Reading the interface between a minibinder and a bacterial protein

The surface this binder covers is a patch of loops and neighbouring helices on a putative cytoplasmic protein from Gammaproteobacteria. Every structure and outcome below reflects a computer model's view of the interface, and none was measured in a laboratory.

Target sequence: MSIQLKRIYDPVADNDGRRVLVDGMWPRGVKKADAALDDWYKSVAPSSDLRRWFGHDRDRWKKFCDCYRAELDASDNDDLVALREIVADQDVTLLFAARDTECNHAVVLKSWLEGAHERSAAHR

Starting minibinder, 63 residues: SQREKILDVMYDLVIAIADERLEELYNQLKAAEEEEEFKRIWREMKRILREKYGIEVKPKEPQ

Predicted structure:
């Protein structure tokens, strides 16, 4: 099973698998009918305060990653539980609106999900 | 449309303020299918912006 990252504005592809939006707010300029979205897990997104503090400032990227990981580690919300279950079972594309494709929360979330999967497998 | 114009203005304000209640209301506003529901959510968002943040939203409510 694999996890891909894609901007929600990029074309839908056959190999996207399950298409999951992971932003806390619905993206500007995207109609629900056009999104081809399987799920919207808005509660997995960074807290509003953390998002605003980061402000897509690459100088803050390392601290943002640490803080967002801490939020994910402390969280057990239903969206996060559901997201972990589907990535264990099938191919998933995490969709996000951010213009910076290298330094955004979906990058951290993907890495966090991959680490959680490895920990579960090792525990057996 | 006036609905789309309102949504664009609210998106910009809500993303800048980072108030979780306003973000939830924005998502509800975007999803509202009935005009009455849209107007109710819109009024609530304007009230919060005015009372908590001192922001008066323009343009005026559309016809």
């Amino acid at each position: 099973m694999s996890i891909q990252l894609k901007r929600i504005y990029d074309p839908v592809a056959d190999n996207d698998g399950r298409r999951v939006l992971v932003d806390g707010m619905w993206p500007r300029g995207v109609k629900k009918a056009d999104a081809a979205l399987d799920d919207w897990y808005k509660s997995v997104a960074p807290s509003s305060d953390l998002r605003r503090w980061f402000g897509h400032d690459r100088d803050r990227w390392k601290k943002f990653c640490d803080c967002y990981r801490a939020e994910l580690d402390a969280s057990d919300n239903d969206d996060l539980v559901a997201l972990r279950e589907i990535v264990a079972d099938q191919d998933v594309t995490l969709l996000f609106a951010a213009r910076d494709t290298e330094c955004n929360h979906a990058v951290v979330l993907k890495s966090w999900l991959e680490g959680a999967h490895e920990r579960s497998a090792a525990h057996r | 449309s006036q609905r789309e114009k309102i949504l664009d203005v609210m998106y910009d304000l809500v993303i800048a303020i980072a108030d979780e209640r306003l973000e939830e209301l924005y998502n509800q506003l975007k999803a509202a299918e009935e005009e009455e529901e849209f107007k109710r959510i819109w009024r609530e968002m304007k009230r919060i912006l005015r009372e908590k943040y001192g922001i008066e939203v323009k343009p005026k409510e559309p016809q």

Each design mutates the template, meaning the best binder so far, and is compared with it. Mutations carry forward only when a design becomes the new template. The first template is the starting binder, which cannot be placed reliably on the target.

Problem 1. Categorise Glu20Gln with Glu23Ser: affinity-enhancing, affinity-reducing or affinity-neutral.

Solution. Affinity-reducing, by prediction. Both mutations remove a negative charge from the binder's second helix. Neither this design nor the template has a dependable pose, so contacts cannot explain the decline.

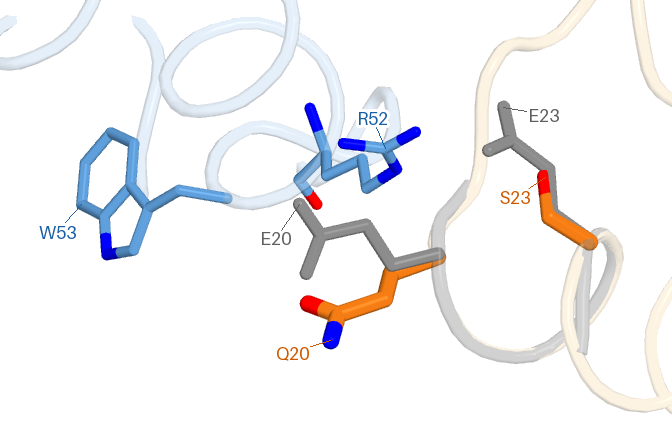
Glu20Gln and Glu23Ser near target Arg52 and Trp53, with the old binder laid onto the new pose, old side chains gray, new ones orange and target residues blue. Here and below, any dashes link polar atoms that lie close in one sampled model; some don't hold up in repeat predictions, and the text doesn't count them.

Problem 2. How would Asp8Leu change the interaction with the target?

Solution. It is predicted to weaken it. A hydrophobic side chain replaces an acid in the binder's first helix, but the binder's placement remains uncertain, and so does the cause.

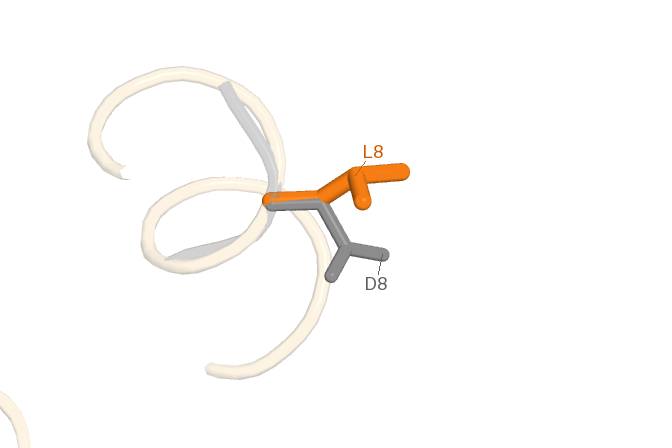
Asp8Leu, with the old binder laid onto the new pose and no target residue close enough to draw.

Problem 3. Should I expect Tyr11Ile with Glu23Gln to leave binding intact, or change it?

Solution. Expect a change for the worse. The binder gives up an aromatic ring and a charge, again without a trustworthy pose to interpret.

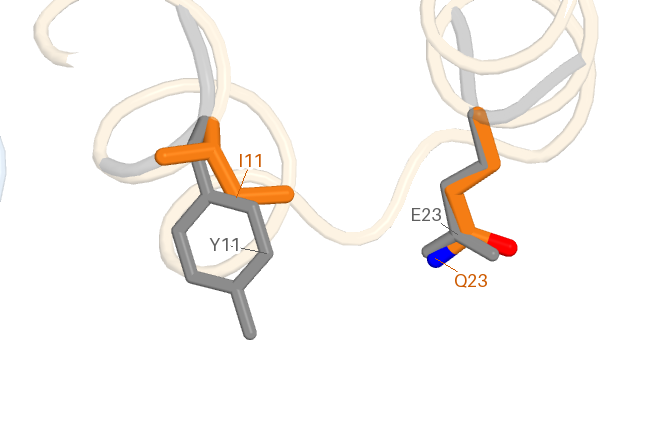
Tyr11Ile and Glu23Gln, with the old binder laid onto the new pose and no target residue within drawing range.

Problem 4. A colleague thinks the Ile15Tyr design binds more poorly than the template. Is that so?

Solution. No, it is predicted to bind far more strongly, and it becomes the template. The binder now has a well-defined pose. Tyr15, in its first helix, rests against target Met25 and Arg51, makes a backbone hydrogen bond with Arg51 and hydrogen-bonds to target His56. Tyrosine probably suits this site because it combines a broad packing surface with a polar tip, which isoleucine lacks.

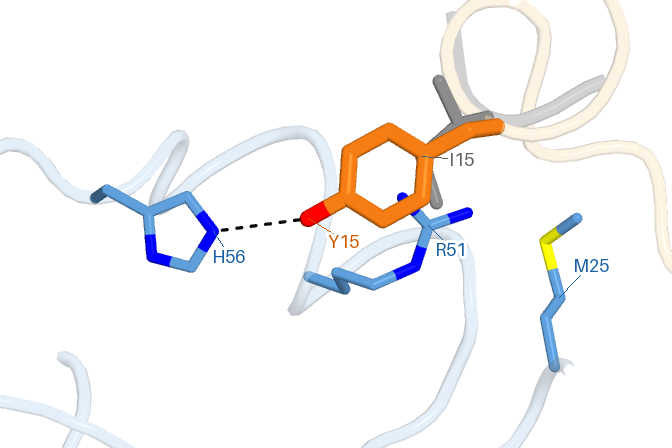
Ile15Tyr with target Met25, Arg51 and His56.

Problem 5. Does Tyr11His with Val14Ala reduce affinity for the target?

Solution. No, predicted affinity increases, and this design becomes the template. His11 keeps the tyrosine's contacts with target Met25 and Arg28 but leaves Pro27. Val14 lay against target Met25, whereas Ala14 only grazes it and Arg51. Elsewhere, binder Glu24 gains a salt bridge to target Lys42. Smaller side chains may let the helices settle differently, though neither mutation can be credited alone.

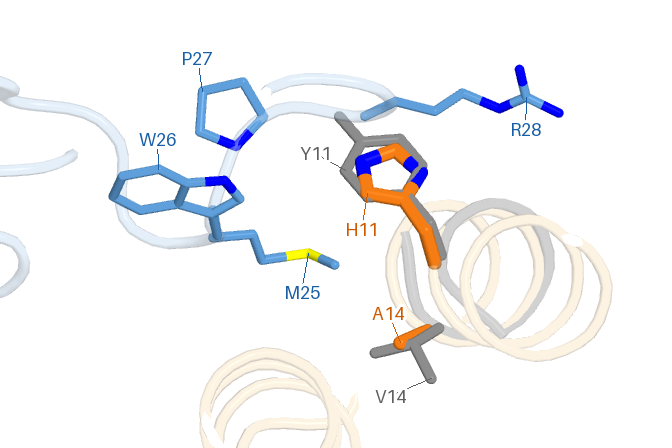
Tyr11His and Val14Ala with target Met25, Trp26, Pro27 and Arg28.

Problem 6. True or false: Asp8Asn would cost the binder some of its binding.

Solution. False; modelled binding is about the same, and the template stays. Asn8 still leans on target Arg28 but loses the aspartate's salt bridge to it. That bridge appears dispensable, perhaps because binder Asp12 also pairs with this arginine.

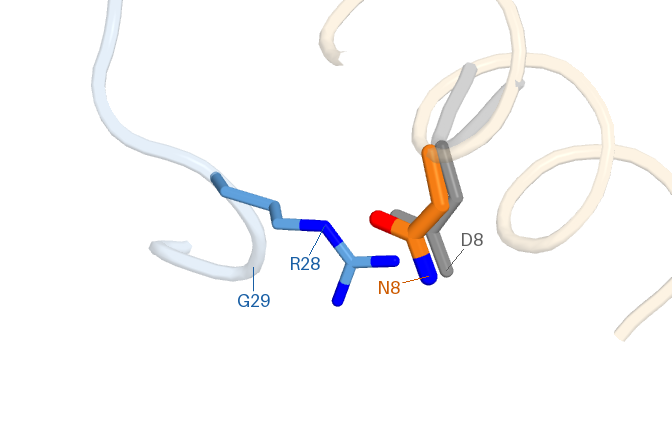
Asp8Asn with target Arg28 and Gly29.

Problem 7. Is Asp12Tyr with Glu23Thr affinity-enhancing, affinity-reducing or affinity-neutral?

Solution. Strongly affinity-reducing, by prediction. In the template, Asp12 forms a salt bridge with target Arg28, while Glu23 touches target Met25, hydrogen-bonds to Ser48 and pairs with Arg51. The new design has no reliable pose. Removing both acids plausibly deprives the arginines of their partners, but the two effects cannot be separated.

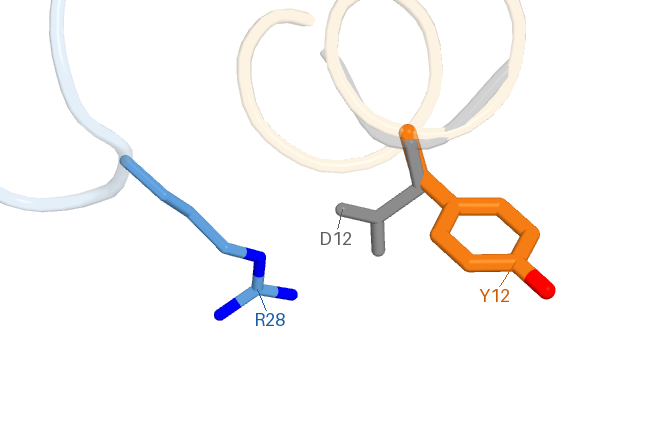
Asp12Tyr beside target Arg28, with the variant laid onto the earlier design's pose.

Problem 8. How would Tyr15Glu with Glu23Tyr change the interaction?

Solution. It is predicted to weaken it greatly. Exchanging these residues preserves the binder's composition, yet its placement becomes uncertain. Location seems to matter: the template holds the ring near target His56 and the acid near target Ser48 and Arg51.

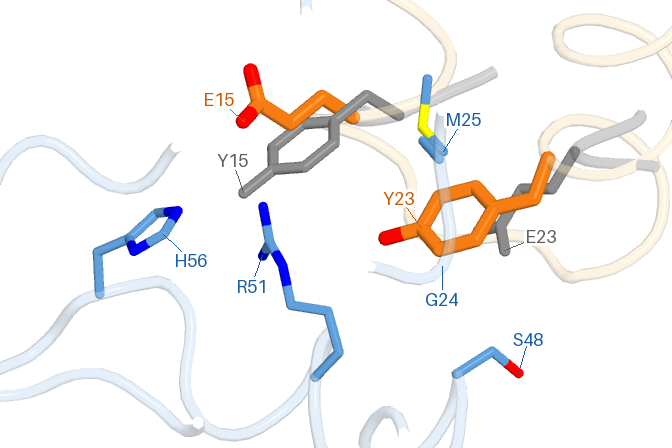
Tyr15Glu and Glu23Tyr with target Gly24, Met25, Ser48, Arg51 and His56.

Problem 9. Should I expect Glu23Arg to preserve binding, or change it?

Solution. Expect a large change for the worse. This mutation alone is enough to unsettle the pose. It replaces the partner of target Arg51 with another positive charge, probably turning attraction into repulsion.

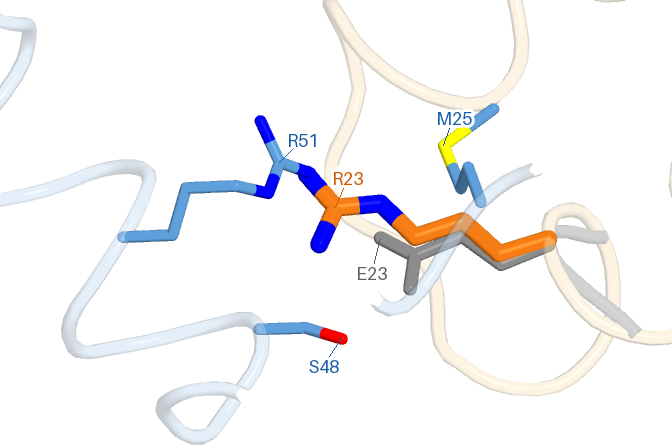
Glu23Arg near target Met25, Ser48 and Arg51, with the variant laid onto the earlier design's pose.

Problem 10. Is it true, as my colleague suspects, that Asp8Leu with Lys30His binds more poorly than the template?

Solution. No, computed binding is stronger, and this design becomes the template. Like the lysine, binder His30 contacts target Trp26 and hydrogen-bonds to the backbone of target Val30. It adds a hydrogen bond to that tryptophan and packing against target Lys32. Leu8 stays against target Arg28 without a salt bridge, and binder Glu4 gains one to target Lys31. The histidine's compact polar ring is a plausible contributor, but it is not tested alone, and the earlier Asp8Leu result comes from a different template.

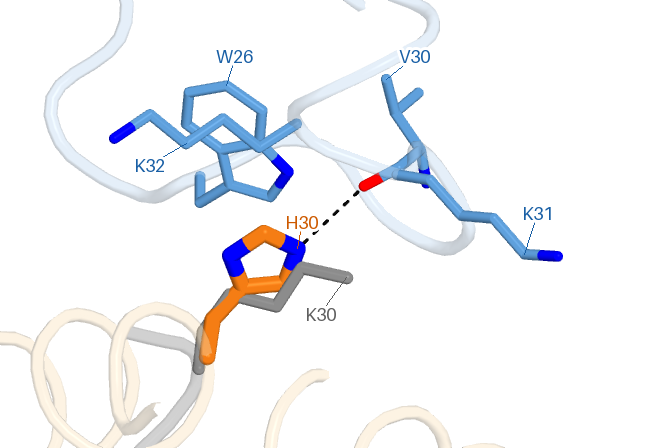
Lys30His with target Trp26, Val30, Lys31 and Lys32.

Problem 11. Does Ile17Gln with Tyr26Leu reduce affinity?

Solution. Yes, predicted affinity decreases. Binder position 17 keeps its backbone hydrogen bond with target Arg52. Binder Tyr26 lay against target Met25 and Trp26 and bonded to the latter's backbone, whereas Leu26 merely brushes Met25. Binder His11 picks up a bond to that backbone, but binder His30 loses its hydrogen bonds. The missing tyrosine is the likelier cause, though it is not isolated.

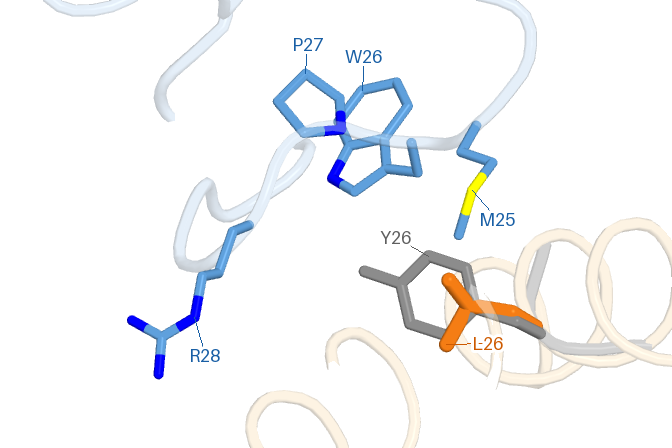
Tyr26Leu with target Met25, Trp26, Pro27 and Arg28.

Problem 12. True or false: Ala18Leu with Glu23Gln would cost some binding.

Solution. True, some modelled binding is lost. Gln23 still touches target Met25, but trades the salt bridge with Arg51 for a hydrogen bond and loses the bond to Ser48. In the binder's loop, Leu18 leaves target Ser48 while staying against Arg52 and adding a backbone bond there. Binder Tyr15 also loses its hold on target Arg51. Lost charge and added bulk may both contribute.

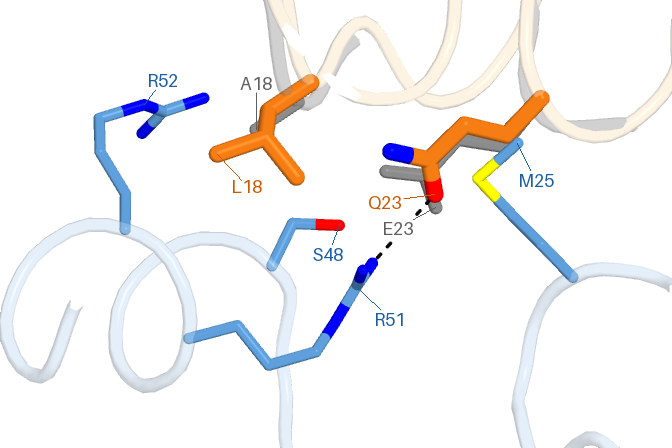
Ala18Leu and Glu23Gln with target Met25, Ser48, Arg51 and Arg52.

Problem 13. Categorise Glu20Thr: affinity-enhancing, affinity-reducing or affinity-neutral.

Solution. Roughly affinity-neutral, by prediction, so the template stays. Either side chain only skims target Ser48, suggesting that this position contributes little.

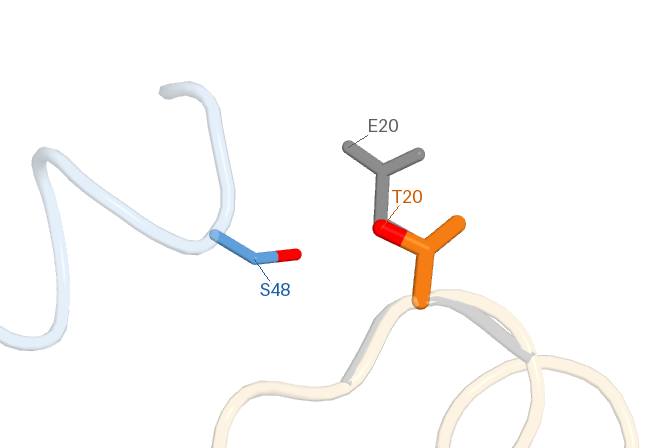
Glu20Thr beside target Ser48.

Problem 14. How would Glu23Asn with Asn27Trp change the interaction?

Solution. It is predicted to weaken it sharply. The shorter, neutral Asn23 touches target Met25 but no longer bonds to Ser48 or Arg51. Trp27 keeps contact with target Trp40 and adds packing against Trp26, but forfeits the asparagine's hydrogen bonds to the target backbone at Gly24 and Trp26. Binder Tyr26 loses its backbone partner too, and binder His11 leaves target Met25. Aromatic bulk seems a poor substitute for this polar network.

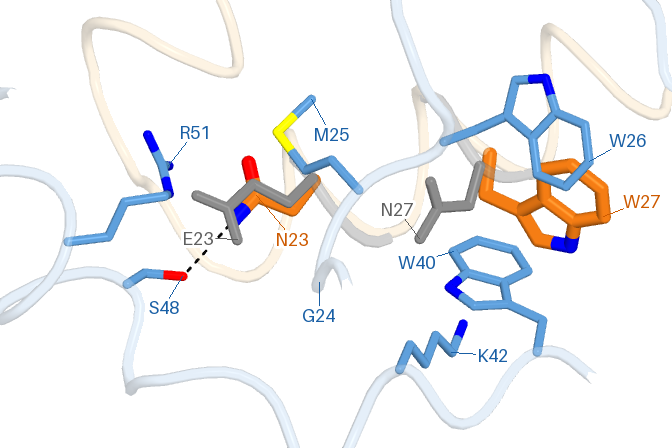
Glu23Asn and Asn27Trp with target Gly24, Met25, Trp26, Trp40, Lys42, Ser48 and Arg51.

Problem 15. Should I expect Tyr15Trp with Ala18Trp to leave binding intact, or change it?

Solution. Expect it to become much worse. Trp15 still lies against target Met25 and Arg51 but lacks the tyrosine's hydrogen bonds to Arg51 and His56. Trp18 contacts target Arg51 and Arg52, where alanine met Ser48 and Arg52. The lost bonds, crowding at the loop, or both could be responsible.

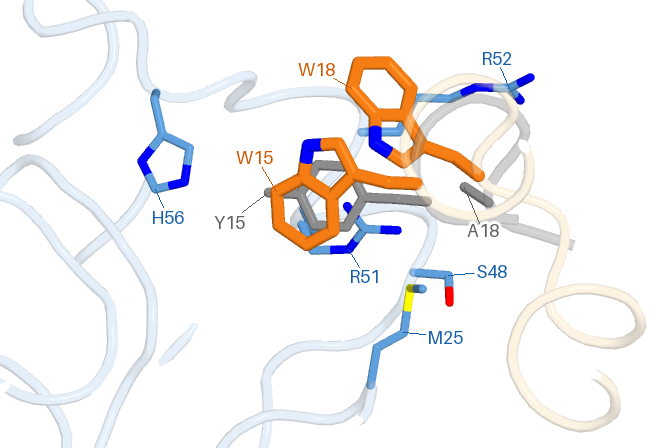
Tyr15Trp and Ala18Trp with target Met25, Ser48, Arg51, Arg52 and His56.

Problem 16. My colleague thinks Leu8His with Tyr15Ile binds more poorly than the template. Do you agree?

Solution. Yes, predicted binding is weaker. His8 rests on target Arg28 as leucine did. Ile15 keeps contact with target Met25 and the backbone bond with Arg51, but loses the packing against Arg51 and the bond to His56. Binder Ala14 now presses on target Met25, while binder Glu4 loses its salt bridge. The decline fits the earlier advantage of tyrosine, although His8 may share the blame.

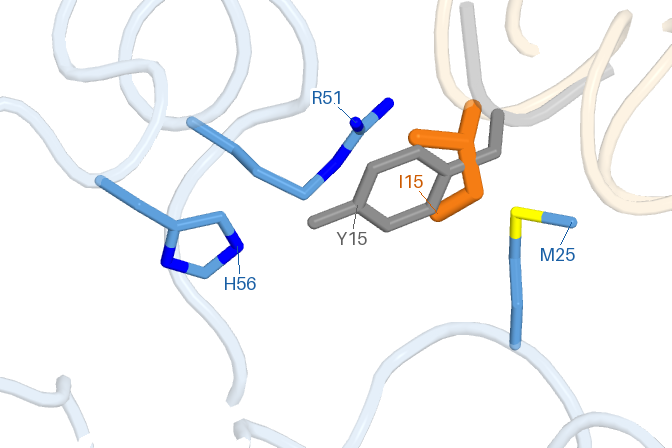
Tyr15Ile with target Met25, Arg51 and His56.

Problem 17. Does Glu4Gln with Glu23Tyr reduce affinity?

Solution. Yes, computed affinity decreases. Gln4 hardly reaches target Lys31, its former salt-bridge partner. Tyr23 lies against target Met25 and Ser48 and offers Arg51 a hydrogen bond in place of a charge. Binder Ala14, Tyr15 and Ala18 gain contacts, while binder Tyr26 loses its bond to the target backbone. The gains apparently fail to offset these losses.

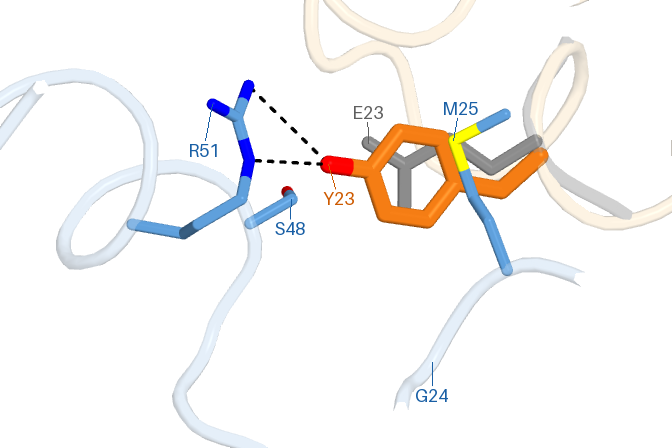
Glu23Tyr with target Gly24, Met25, Ser48 and Arg51.

The best design overall comes from Problem 10. It carries Asp8Leu, Tyr11His, Val14Ala, Ile15Tyr and Lys30His, has a confidently modelled interface, and is predicted to bind far better than the start.

Final sequence: SQREKILLVMHDLAYAIADERLEELYNQLHAAEEEEEFKRIWREMKRILREKYGIEVKPKEPQ

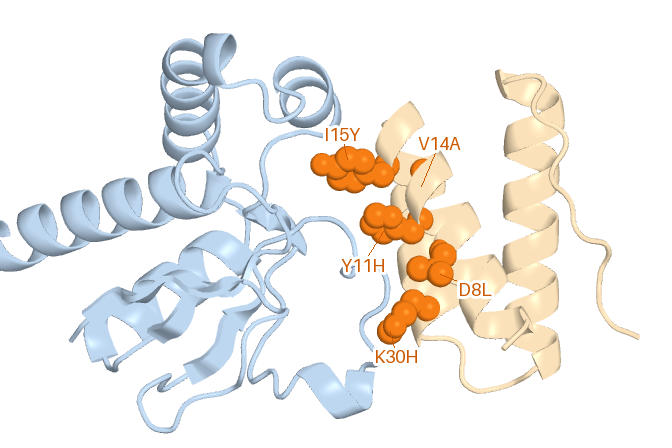
The final complex, with the target pale blue, the binder pale orange and side chains that differ from the start as orange spheres.

Against this target, the predictions favor side chains that both pack and hydrogen-bond. Binder Tyr15, spanning target Met25, Arg51 and His56, is the clearest case. Binder Tyr26, Asn27 and His30 do similar work along the target loop from Gly24 to Val30, though their evidence comes from paired mutations. The predictions also favor acids facing the target's basic residues, above all binder Glu23 at target Arg51, with binder Asp12, Glu4 and Glu24 meeting target Arg28, Lys31 and Lys42 respectively.

On the binder, His11 and Ala14 are favored together, while positions 8 and 20 can do without their charge. The predictions argue against a positive charge at 23 and, less directly, against a neutral residue there, bulk at 18, or trading the hydrogen bonds at 15, 26 and 27 for packing alone.